Interviewer: The target is a peptidyl-prolyl cis-trans isomerase: MRVHYTGTTDDGVTFDSSREREPLEFTMGQGQLIPGFEKAVEGMTVGDSTTVRIPAEEAYGEVRDEMVVDVERGKFPEDITPEVGLQLQIQQPNGQPMPVVVKAVNDTHVTLDANHPLAGQALNFDIELVEIK

The starting antibody Fv, numbered sequentially along each chain, is: VH: QVQLQQSGPELVKPGASVKMSCKASGYSITVGITGWVKQRTGQGLEWIGEIFLAFDWIYYNEKFKDKATLTADKSSNTAYMQLSSLTSEDSAVYFCARGRTVMIPVFEYWGQGTTVTVSS VL: DIELTQSPASLSASVGETVTITCRASGNIDNDLAWYQQKQGKSPQLLVYKASILADGVPSRFSGSGSGTQYSLKINSLQPEDFGSYYCQHREDDYYLTFGGGTKLEIK

Predicted complex (target, then binder):
């Protein structure tokens, strides 16, 4: 199948689109795309367009609470001023850095979130089926 | 047509910094992923990192987190990479690349590369 | 972390032959594997993704296969334009992208 699509979050951020390039080509039933997207394309015919809202559990999943941690303010490096929205990479015990975003700051703790930016987000797709095969 | 046009070659001295550009056309740099890849002469590909500009989210390979700085400018549709504290190990061709989709984040479109030569 | 080991590191073959290049992952990667071709002096080009799906415009003489930890790129009826290097690639946990060490294919 070949489709044109535009993906937006509920708050209107466009995170991906094929509209300015060649249609996305994929094969149904091989798990190439997120399940909600493939499900929305099932039953479409060439020339069909649909707008679908795919809930987070059918997209990138819910926010995983174990990926959200509080760090004591005193353990935070003195040369970094934590602010909500600040992106950092932290050292994991296995040696690979993990990207995190500062979600909250208070007098005692900084809350860091290592979830994928699309985790917990419902995704809105405008999909146009351009070609089969 | 999607194109990534990279800045020209750089001849630089050890200890200096260099900033290279990757101008996108045929799409907005705010959609999808822009990645950066290093290739030393006669060697393989190394992933440096990538930017998901819609969310201002940047990933770095640990090897490059203190070497490379990724930025982008939405108004000029251009991604940038700065390399700092250059050594001979940094002499390479550097590619920018665009992901196919966030659902399949493989690099479908590539810039022509920027050659950096670090010489004393 | 997942490591990718390509073999062979280099090979020579004649036009019209069939060649197979392999990529071994240090752990199960569930077909999350891509193949890239790089002709000498050029940028890499995507050939295959999700282990077996050809990218747009890639000739049908290329095919990817494999599962679990073992993956292959096969080139049927080798053409002169197939000269170059081939790289496998995996993305771990939506974060880190790893390339294999590469396979250099020389046409006799």
């Amino acid at each position: 199948m070949r489709v044109h699509y535009t993906g937006t979050t509920d708050d209107g951020v466009t995170f991906d689109s094929s509209r300015e390039r060649e249609p996305l080509e994929f094969t149904m039933g091989q798990g190439q795309l997120i399940p909600g997207f493939e499900k929305a394309v099932e039953g479409m015919t060439v020339g069909d367009s649909t707008t679908v809202r795919i809930p987070a559990e059918e997209a990138y999943g819910e926010v995983r609470d174990e990926m959200v941690v509080d760090v004591e303010r005193g353990k935070f490096p003195e040369d970094i001023t934590p602010e909500v929205g600040l992106q950092l990479q932290i050292q994991q015990p296995n040696g690979q850095p993990m990207p995190v975003v500062v979600k909250a700051v208070n007098d005692t703790h900084v809350t860091l979130d290592a979830n994928h930016p699309l985790a917990g987000q419902a995704l809105n797709f405008d999909i146009e089926l351009v070609e089969i095969k | 047509q999607v194109q990534l046009q990279q800045s020209g070659p750089e001849l630089v001295k050890p200890g200096a910094s260099v900033k290279m550009s990757c101008k996108a056309s045929g799409y907005s740099i705010t959609v999808g992923i822009t990645g950066w890849v290093k290739q030393r002469t006669g060697q393989g590909l190394e992933w440096i990192g990538e930017i998901f500009l819609a969310f201002d989210w940047i990933y770095y390979n640990e090897k490059f987190k203190d070497k490379a700085t990724l930025t982008a400018d939405k108004s000029s549709n251009t991604a940038y990479m700065q390399l700092s504290s250059l050594t001979s190990e940094d002499s390479a061709v550097y590619f920018c690349a665009r992901g196919r989709t966030v659902m399949i984040p493989v690099f479908e479109y590539w810039g022509q590369g920027t050659t950096v030569t670090v010489s004393s | 972390d997942i490591e990718l080991t390509q073999s062979p590191a280099s090979l020579s073959a004649s036009v019209g032959e069939t060649v197979t290049i392999t990529c071994r992952a240090s752990g199960n990667i569930d077909n999350d594997l891509a193949w890239y071709q790089q002709k000498q002096g050029k940028s890499p080009q995507l050939l295959v993704y999700k282990a077996s799906i050809l990218a747009d415009g890639v000739p049908s003489r290329f095919s990817g296969s494999g599962s679990g930890t073992q993956y292959s790129l096969k080139i049927n009826s080798l053409q002169p334009e197939d000269f170059g290097s081939y790289y496998c690639q995996h993305r771990e946990d939506d974060y880190y992208l790893t390339f294999g060490g590469g396979t250099k294919l020389e046409i006799k």

None of these binders has been made or assayed; all structures and outcomes are predictions.

Would H:V31T, on the heavy chain, outcompete the starting design?

Designer: Plausibly yes, so it becomes the incumbent. In CDR-H1, valine rests against target T14, F15 and D16 (target residues carry no prefix). Threonine keeps the last two. Its hydroxyl may suit the polar surroundings of D16, though no new hydrogen bond appears.

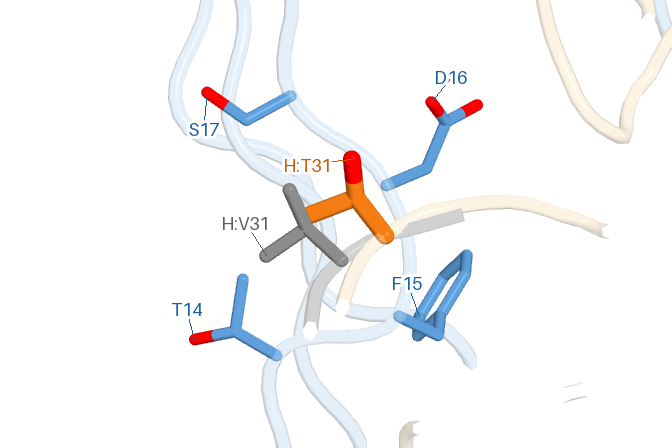
H:V31T beside target T14, F15 and D16, with the old side chain gray, the new one orange and target residues blue. Only one of the repeated predictions is pictured each time, with dashes for its possible hydrogen bonds; some don't hold up in repeat predictions, and the text doesn't count them.

Interviewer: Is binding impaired by H:T30N/H:Y59F/H:T101Q?

Designer: Yes, severely, in the prediction. Beforehand, H:T30 grazes T14, H:Y59 lies against P99, and H:T101 hydrogen-bonds to Y5 and D16. The variant cannot be placed reliably. Longer glutamine might disrupt those bonds, but its effect isn't isolated.

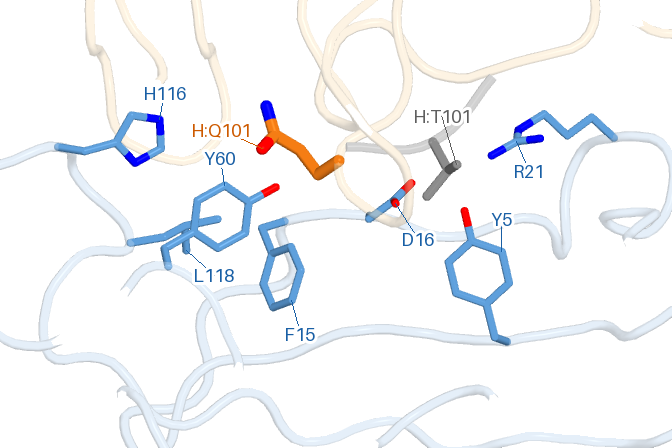
H:T101Q laid onto the earlier pose, near target Y5 and D16.

Interviewer: I'm tempted to drop H:W57I/H:Y59H/L:D93P/L:Y96I, which also alters the light chain. Would I miss a better binder?

Designer: No, predicted binding declines. H:I57 keeps tryptophan's contact with P117 but trades P99 and V101 for Q87. H:H59 stays on P99, L:I96 moves there from Q96, and L:P93 newly brushes H116. Losing the broad indole may outweigh the gains.

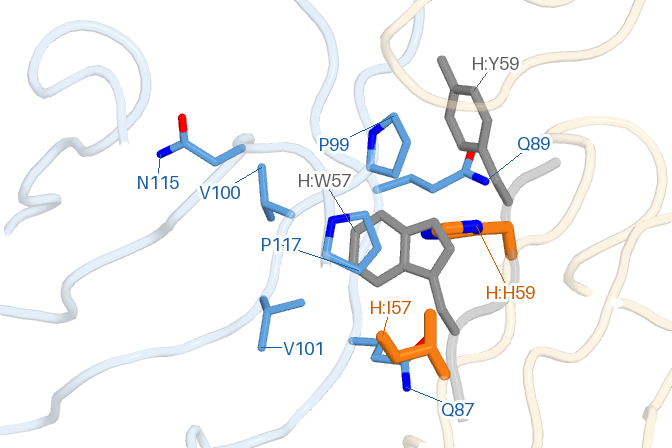
H:W57I/H:Y59H near target Q87, P99 and P117.

Interviewer: After H:T101Y/H:I104Y/L:D56Y/L:Y96L, does it bind more or less avidly?

Designer: Far less avidly, the prediction suggests, with no dependable pose. The changes replace H:T101, bonded to Y5 and D16, and H:I104, against L33. Tyrosines could crowd those sites, whatever comes of removing the L:D56 charge near E25 or altering L:Y96, which skims Q96.

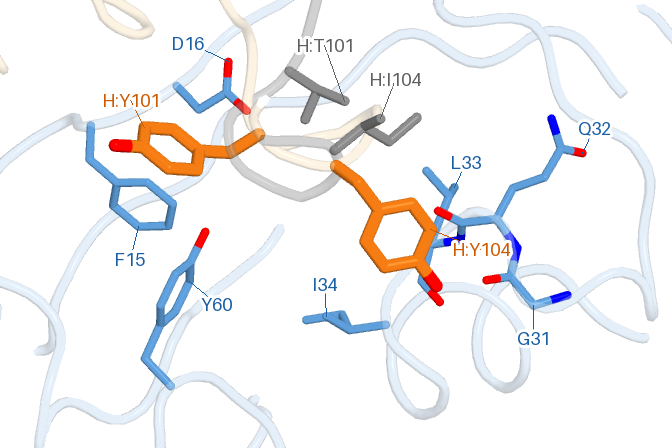
H:T101Y/H:I104Y laid onto the earlier pose, near target D16 and L33.

Interviewer: With H:D56N/H:R100D/H:T101M/L:E92D, does binding go down?

Designer: No, it is predicted to rise, and this becomes the incumbent. H:R100 lies against L24 with a backbone hydrogen bond to R21; aspartate instead forms a salt bridge with R21, despite nearby D16. H:M101 trades threonine's hydrogen bonds for packing against F15, D16, Y60 and L118, plus backbone bonds to D16 and Y60. Alongside, H:R98 gains a salt bridge to D16, and H:V102 a backbone bond to I34.

H:N56 still only grazes Q87, and L:92 makes no lasting contact either way. Better charge matching and hydrophobic filling in CDR-H3 seem likely reasons, though the changes come together.

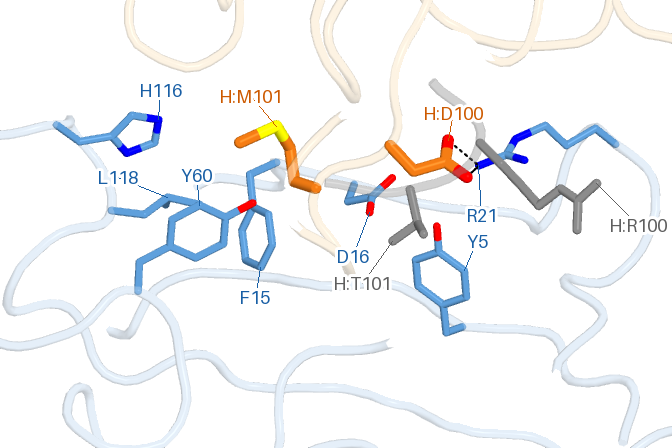
H:R100D/H:T101M near target F15, D16, R21 and Y60, with the old binder laid onto the new pose.

Interviewer: Would L:N31D outcompete the incumbent?

Designer: Plausibly not; they look evenly matched, so the incumbent stays. Neither asparagine nor aspartate at this CDR-L1 position holds a contact with the target.

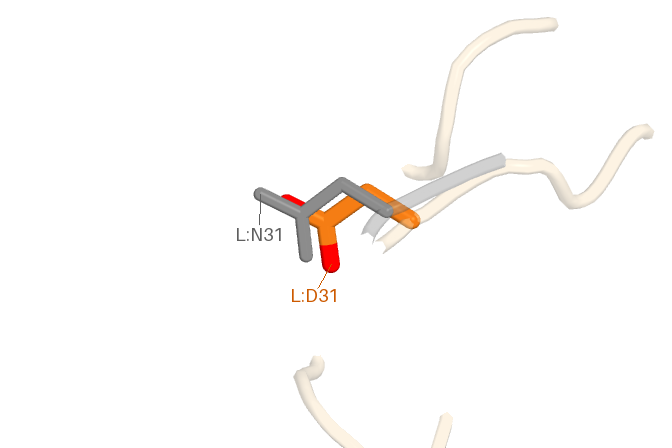
L:N31D, with no target residue near enough to draw.

Interviewer: Is binding impaired by H:G99Q?

Designer: No, predicted binding is preserved, though the change isn't adopted. Glutamine brushes target Y60, where glycine offers nothing. H:I104 gains a backbone bond to Q32 while H:M103 loses one to Y60, so the shifts may cancel.

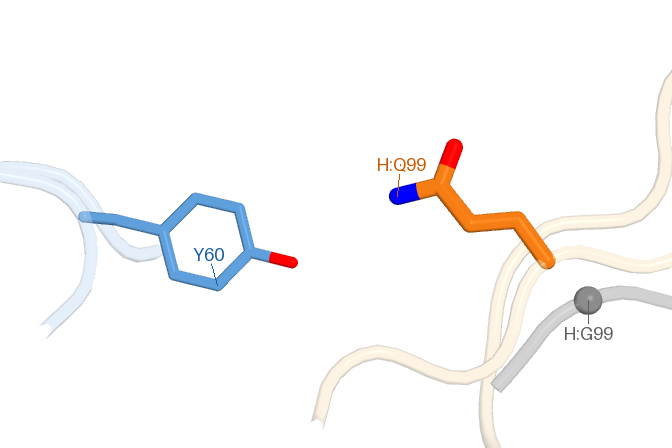
H:G99Q beside target Y60.

Interviewer: Would dropping H:D100K mean missing a better binder?

Designer: No, computed binding falls sharply, and no reliable pose emerges. Lysine puts a positive charge where aspartate pairs with R21, probably turning attraction into repulsion. The earlier arginine does allow a pose, so the surrounding loop probably matters too.

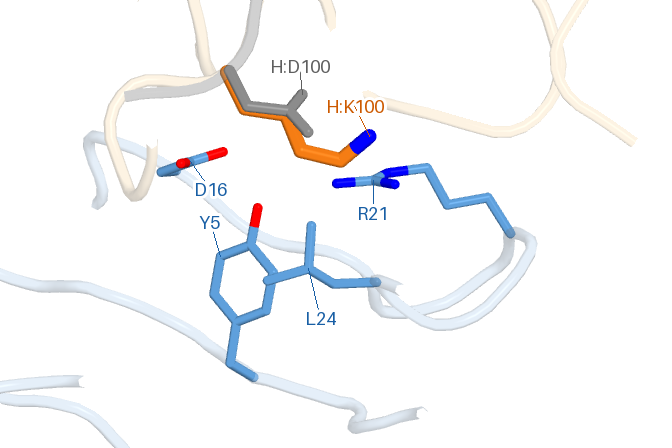
H:D100K near target D16 and R21.

Interviewer: After H:T31L/L:Y49F/L:D94W/L:Y95F, is binding more or less avid?

Designer: Less avid, by prediction. L:F49 still touches Q32 but lacks the hydroxyl to bond with it. L:W94 exchanges a salt bridge to R64 for contact with H116. L:F95 leaves Y60 and H116 for P99, and H:L31 swaps F15 for T14 and S17. The lost polar links may be the cost.

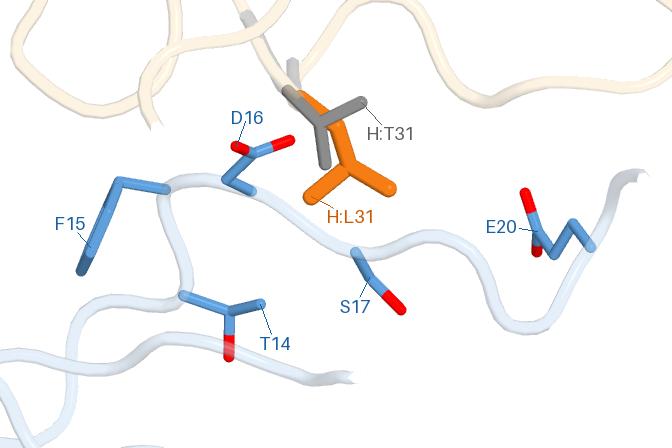
H:T31L near target T14, F15, D16 and S17.

Interviewer: Does binding go down with H:T31D?

Designer: Yes, it is predicted to drop steeply. Threonine lies against F15 and D16; aspartate leaves F15, touches S17 and sets its negative charge beside D16. Repulsion is the likely cause. CDR-H3 also loses backbone bonds from H:V102 to D16 and H:M103 to Y60.

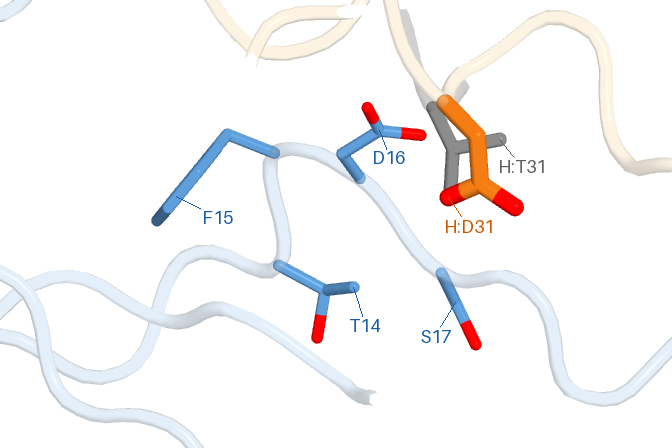
H:T31D near target F15, D16 and S17.

Interviewer: Would H:L53P/L:N31D/L:Y49W outcompete the incumbent?

Designer: No, it would be expected to lose. Tryptophan at framework position L:49 keeps tyrosine's packing against Q32 but not its hydrogen bond. The other positions stay off the target, and L:N31D alone looks neutral. That suggests the missing bond, or proline straining CDR-H2.

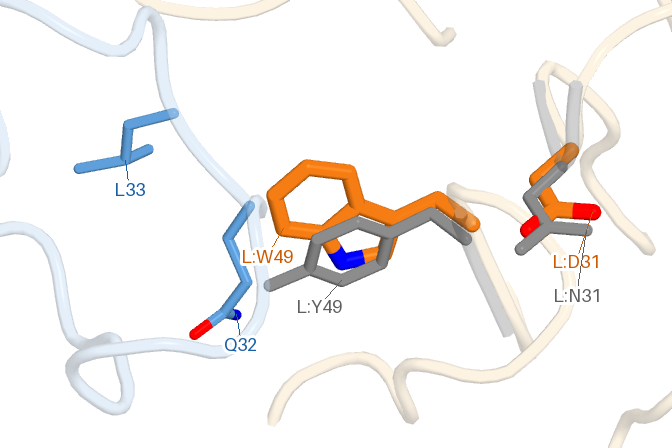
L:Y49W/L:N31D with target Q32 and L33.

Interviewer: Is binding impaired by H:Y27W/H:F55M/H:W57F/L:D94S?

Designer: Yes, as modelled. L:S94 gives up the R64 salt bridge, and H:M55 keeps P117 and L118 but loses V13. H:F57 still covers P99 and P117, while H:W27 leans more firmly on R21. That added packing apparently cannot repay the losses.

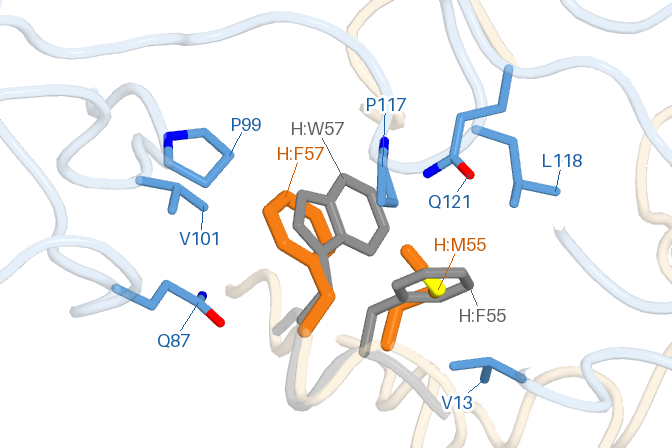
H:F55M/H:W57F near target V13, P99, P117 and L118.

Interviewer: If I drop H:F55V/L:I53T/L:Y96M, do I miss a better binder?

Designer: No, predicted binding is far weaker, with no trustworthy pose. In the incumbent, H:F55 covers V13, P117 and L118, L:I53 meets Q30 and Q32, and L:Y96 meets Q96. Valine may be too small for that first, hydrophobic patch, but all three changes disturb contacts.

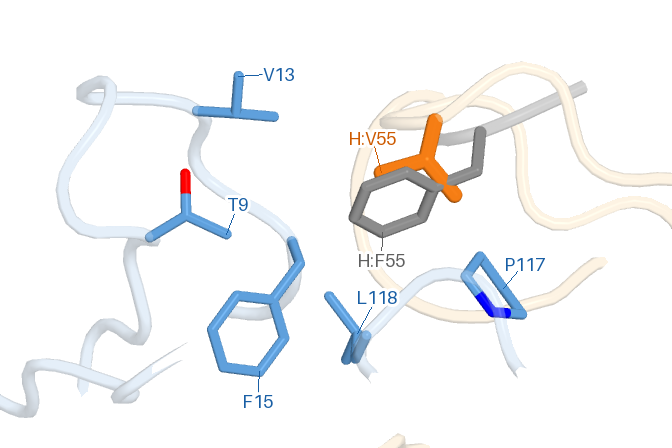
H:F55V near target V13, P117 and L118.

Interviewer: After H:S28G/H:Y109N/L:Y95F, does it bind more or less avidly?

Designer: Less avidly, the prediction suggests. H:G28 retains the backbone bond to E20, L:F95 still meets Y60 and H116, and H:N109 loses only a glancing touch on R21. These explain little, though backbone bonds from H:V102 to D16 and H:M103 to Y60 also disappear.

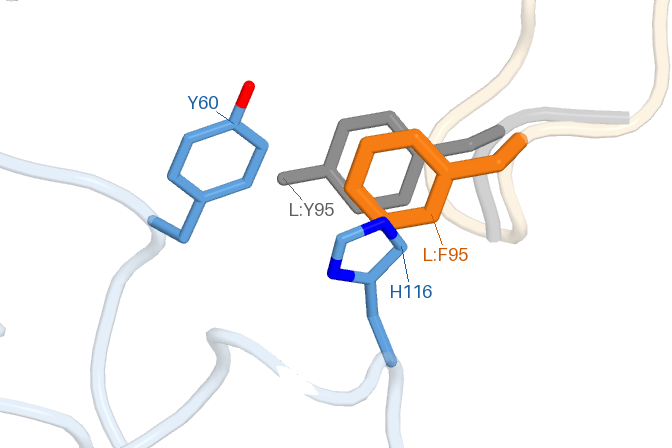
L:Y95F beside target Y60 and H116.

Interviewer: With H:G99Q/H:E108A/L:Y95D, does binding go down?

Designer: No, computed binding rises, and this becomes the incumbent. L:D95 gives up tyrosine's packing against Y60 and only skims H116. H:Q99 brushes Y60, and H:108 has no lasting contact before or after. Elsewhere, H:T31 gains T14, H:F55 gains F15, and H:Y60 forms a backbone bond to Q96, while other contacts lapse. H:G99Q alone looks neutral, so the other changes or the combination probably matter; the contacts don't clearly show why.

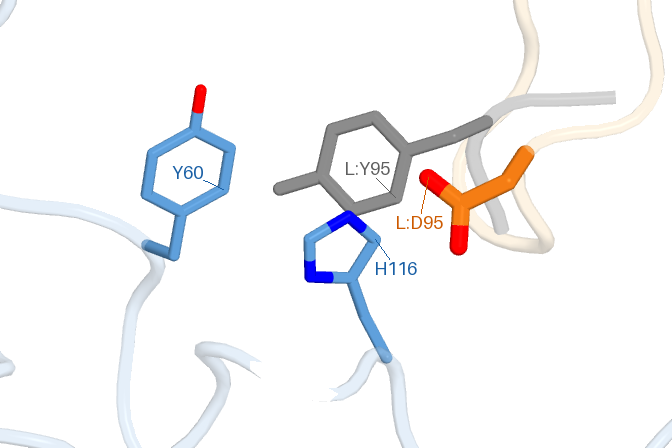
L:Y95D beside target Y60 and H116.

Interviewer: Would H:T31V/H:D100E/H:V102P outcompete the incumbent?

Designer: No, it would be expected to lose heavily, and it cannot be placed with confidence. H:V102 nestles against Y5, F37 and F125, with backbone bonds to D16 and I34. Proline lacks an amide hydrogen and could break that arrangement. Lengthening R21's acidic partner, or restoring valine beside D16, may also contribute.

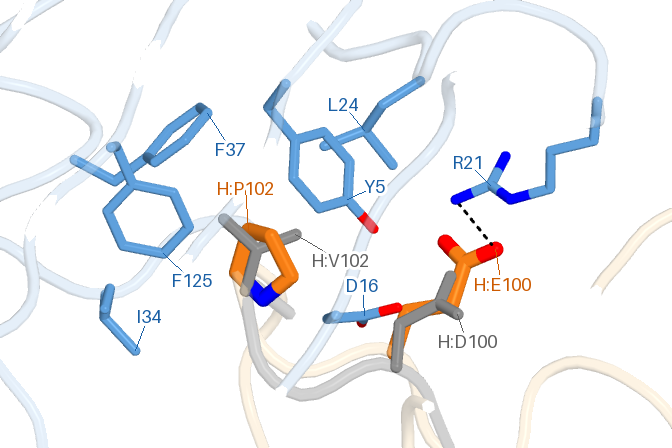
H:D100E/H:V102P near target D16, R21, I34 and F37.

Interviewer: Which design is best overall?

Designer: The one carrying H:V31T/H:D56N/H:G99Q/H:R100D/H:T101M/H:E108A/L:E92D/L:Y95D. It is predicted to bind far better than the start, with a confidently modelled interface: VH: QVQLQQSGPELVKPGASVKMSCKASGYSITTGITGWVKQRTGQGLEWIGEIFLAFNWIYYNEKFKDKATLTADKSSNTAYMQLSSLTSEDSAVYFCARQDMVMIPVFAYWGQGTTVTVSS VL: DIELTQSPASLSASVGETVTITCRASGNIDNDLAWYQQKQGKSPQLLVYKASILADGVPSRFSGSGSGTQYSLKINSLQPEDFGSYYCQHRDDDDYLTFGGGTKLEIK

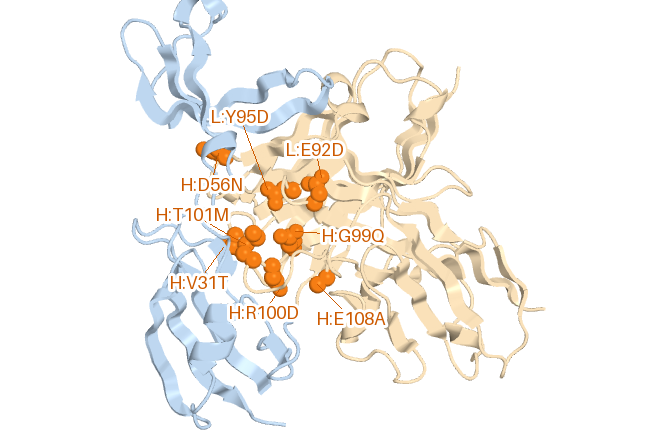
The final complex, with the target pale blue, the binder pale orange and side chains that differ from the start as orange spheres.

Interviewer: What does this target want from a binder?

Designer: The predictions favor a CDR-H3 that matches charges, with H:R98 facing D16 and H:D100 facing R21. Hydrophobic H:M101, H:V102 and H:M103 then fill the surface around F15, F37 and L33, while the loop's backbone bonds to D16, Q32, I34 and Y60.

Around that loop, they favor small, neutral, polar threonine at H:31, and aromatic H:F55 and H:W57 over the V13, P99 and P117 patch. In the light chain, they prefer tyrosine at L:49 to bond with Q32 and aspartate at L:94 to pair with R64.

Single changes argue against aspartate at H:31 and lysine at H:100. The case against glutamine or tyrosine at H:101, proline at H:102, or smaller residues at H:55 and H:57 is less certain because, like the light-chain preferences, it rests on combined changes.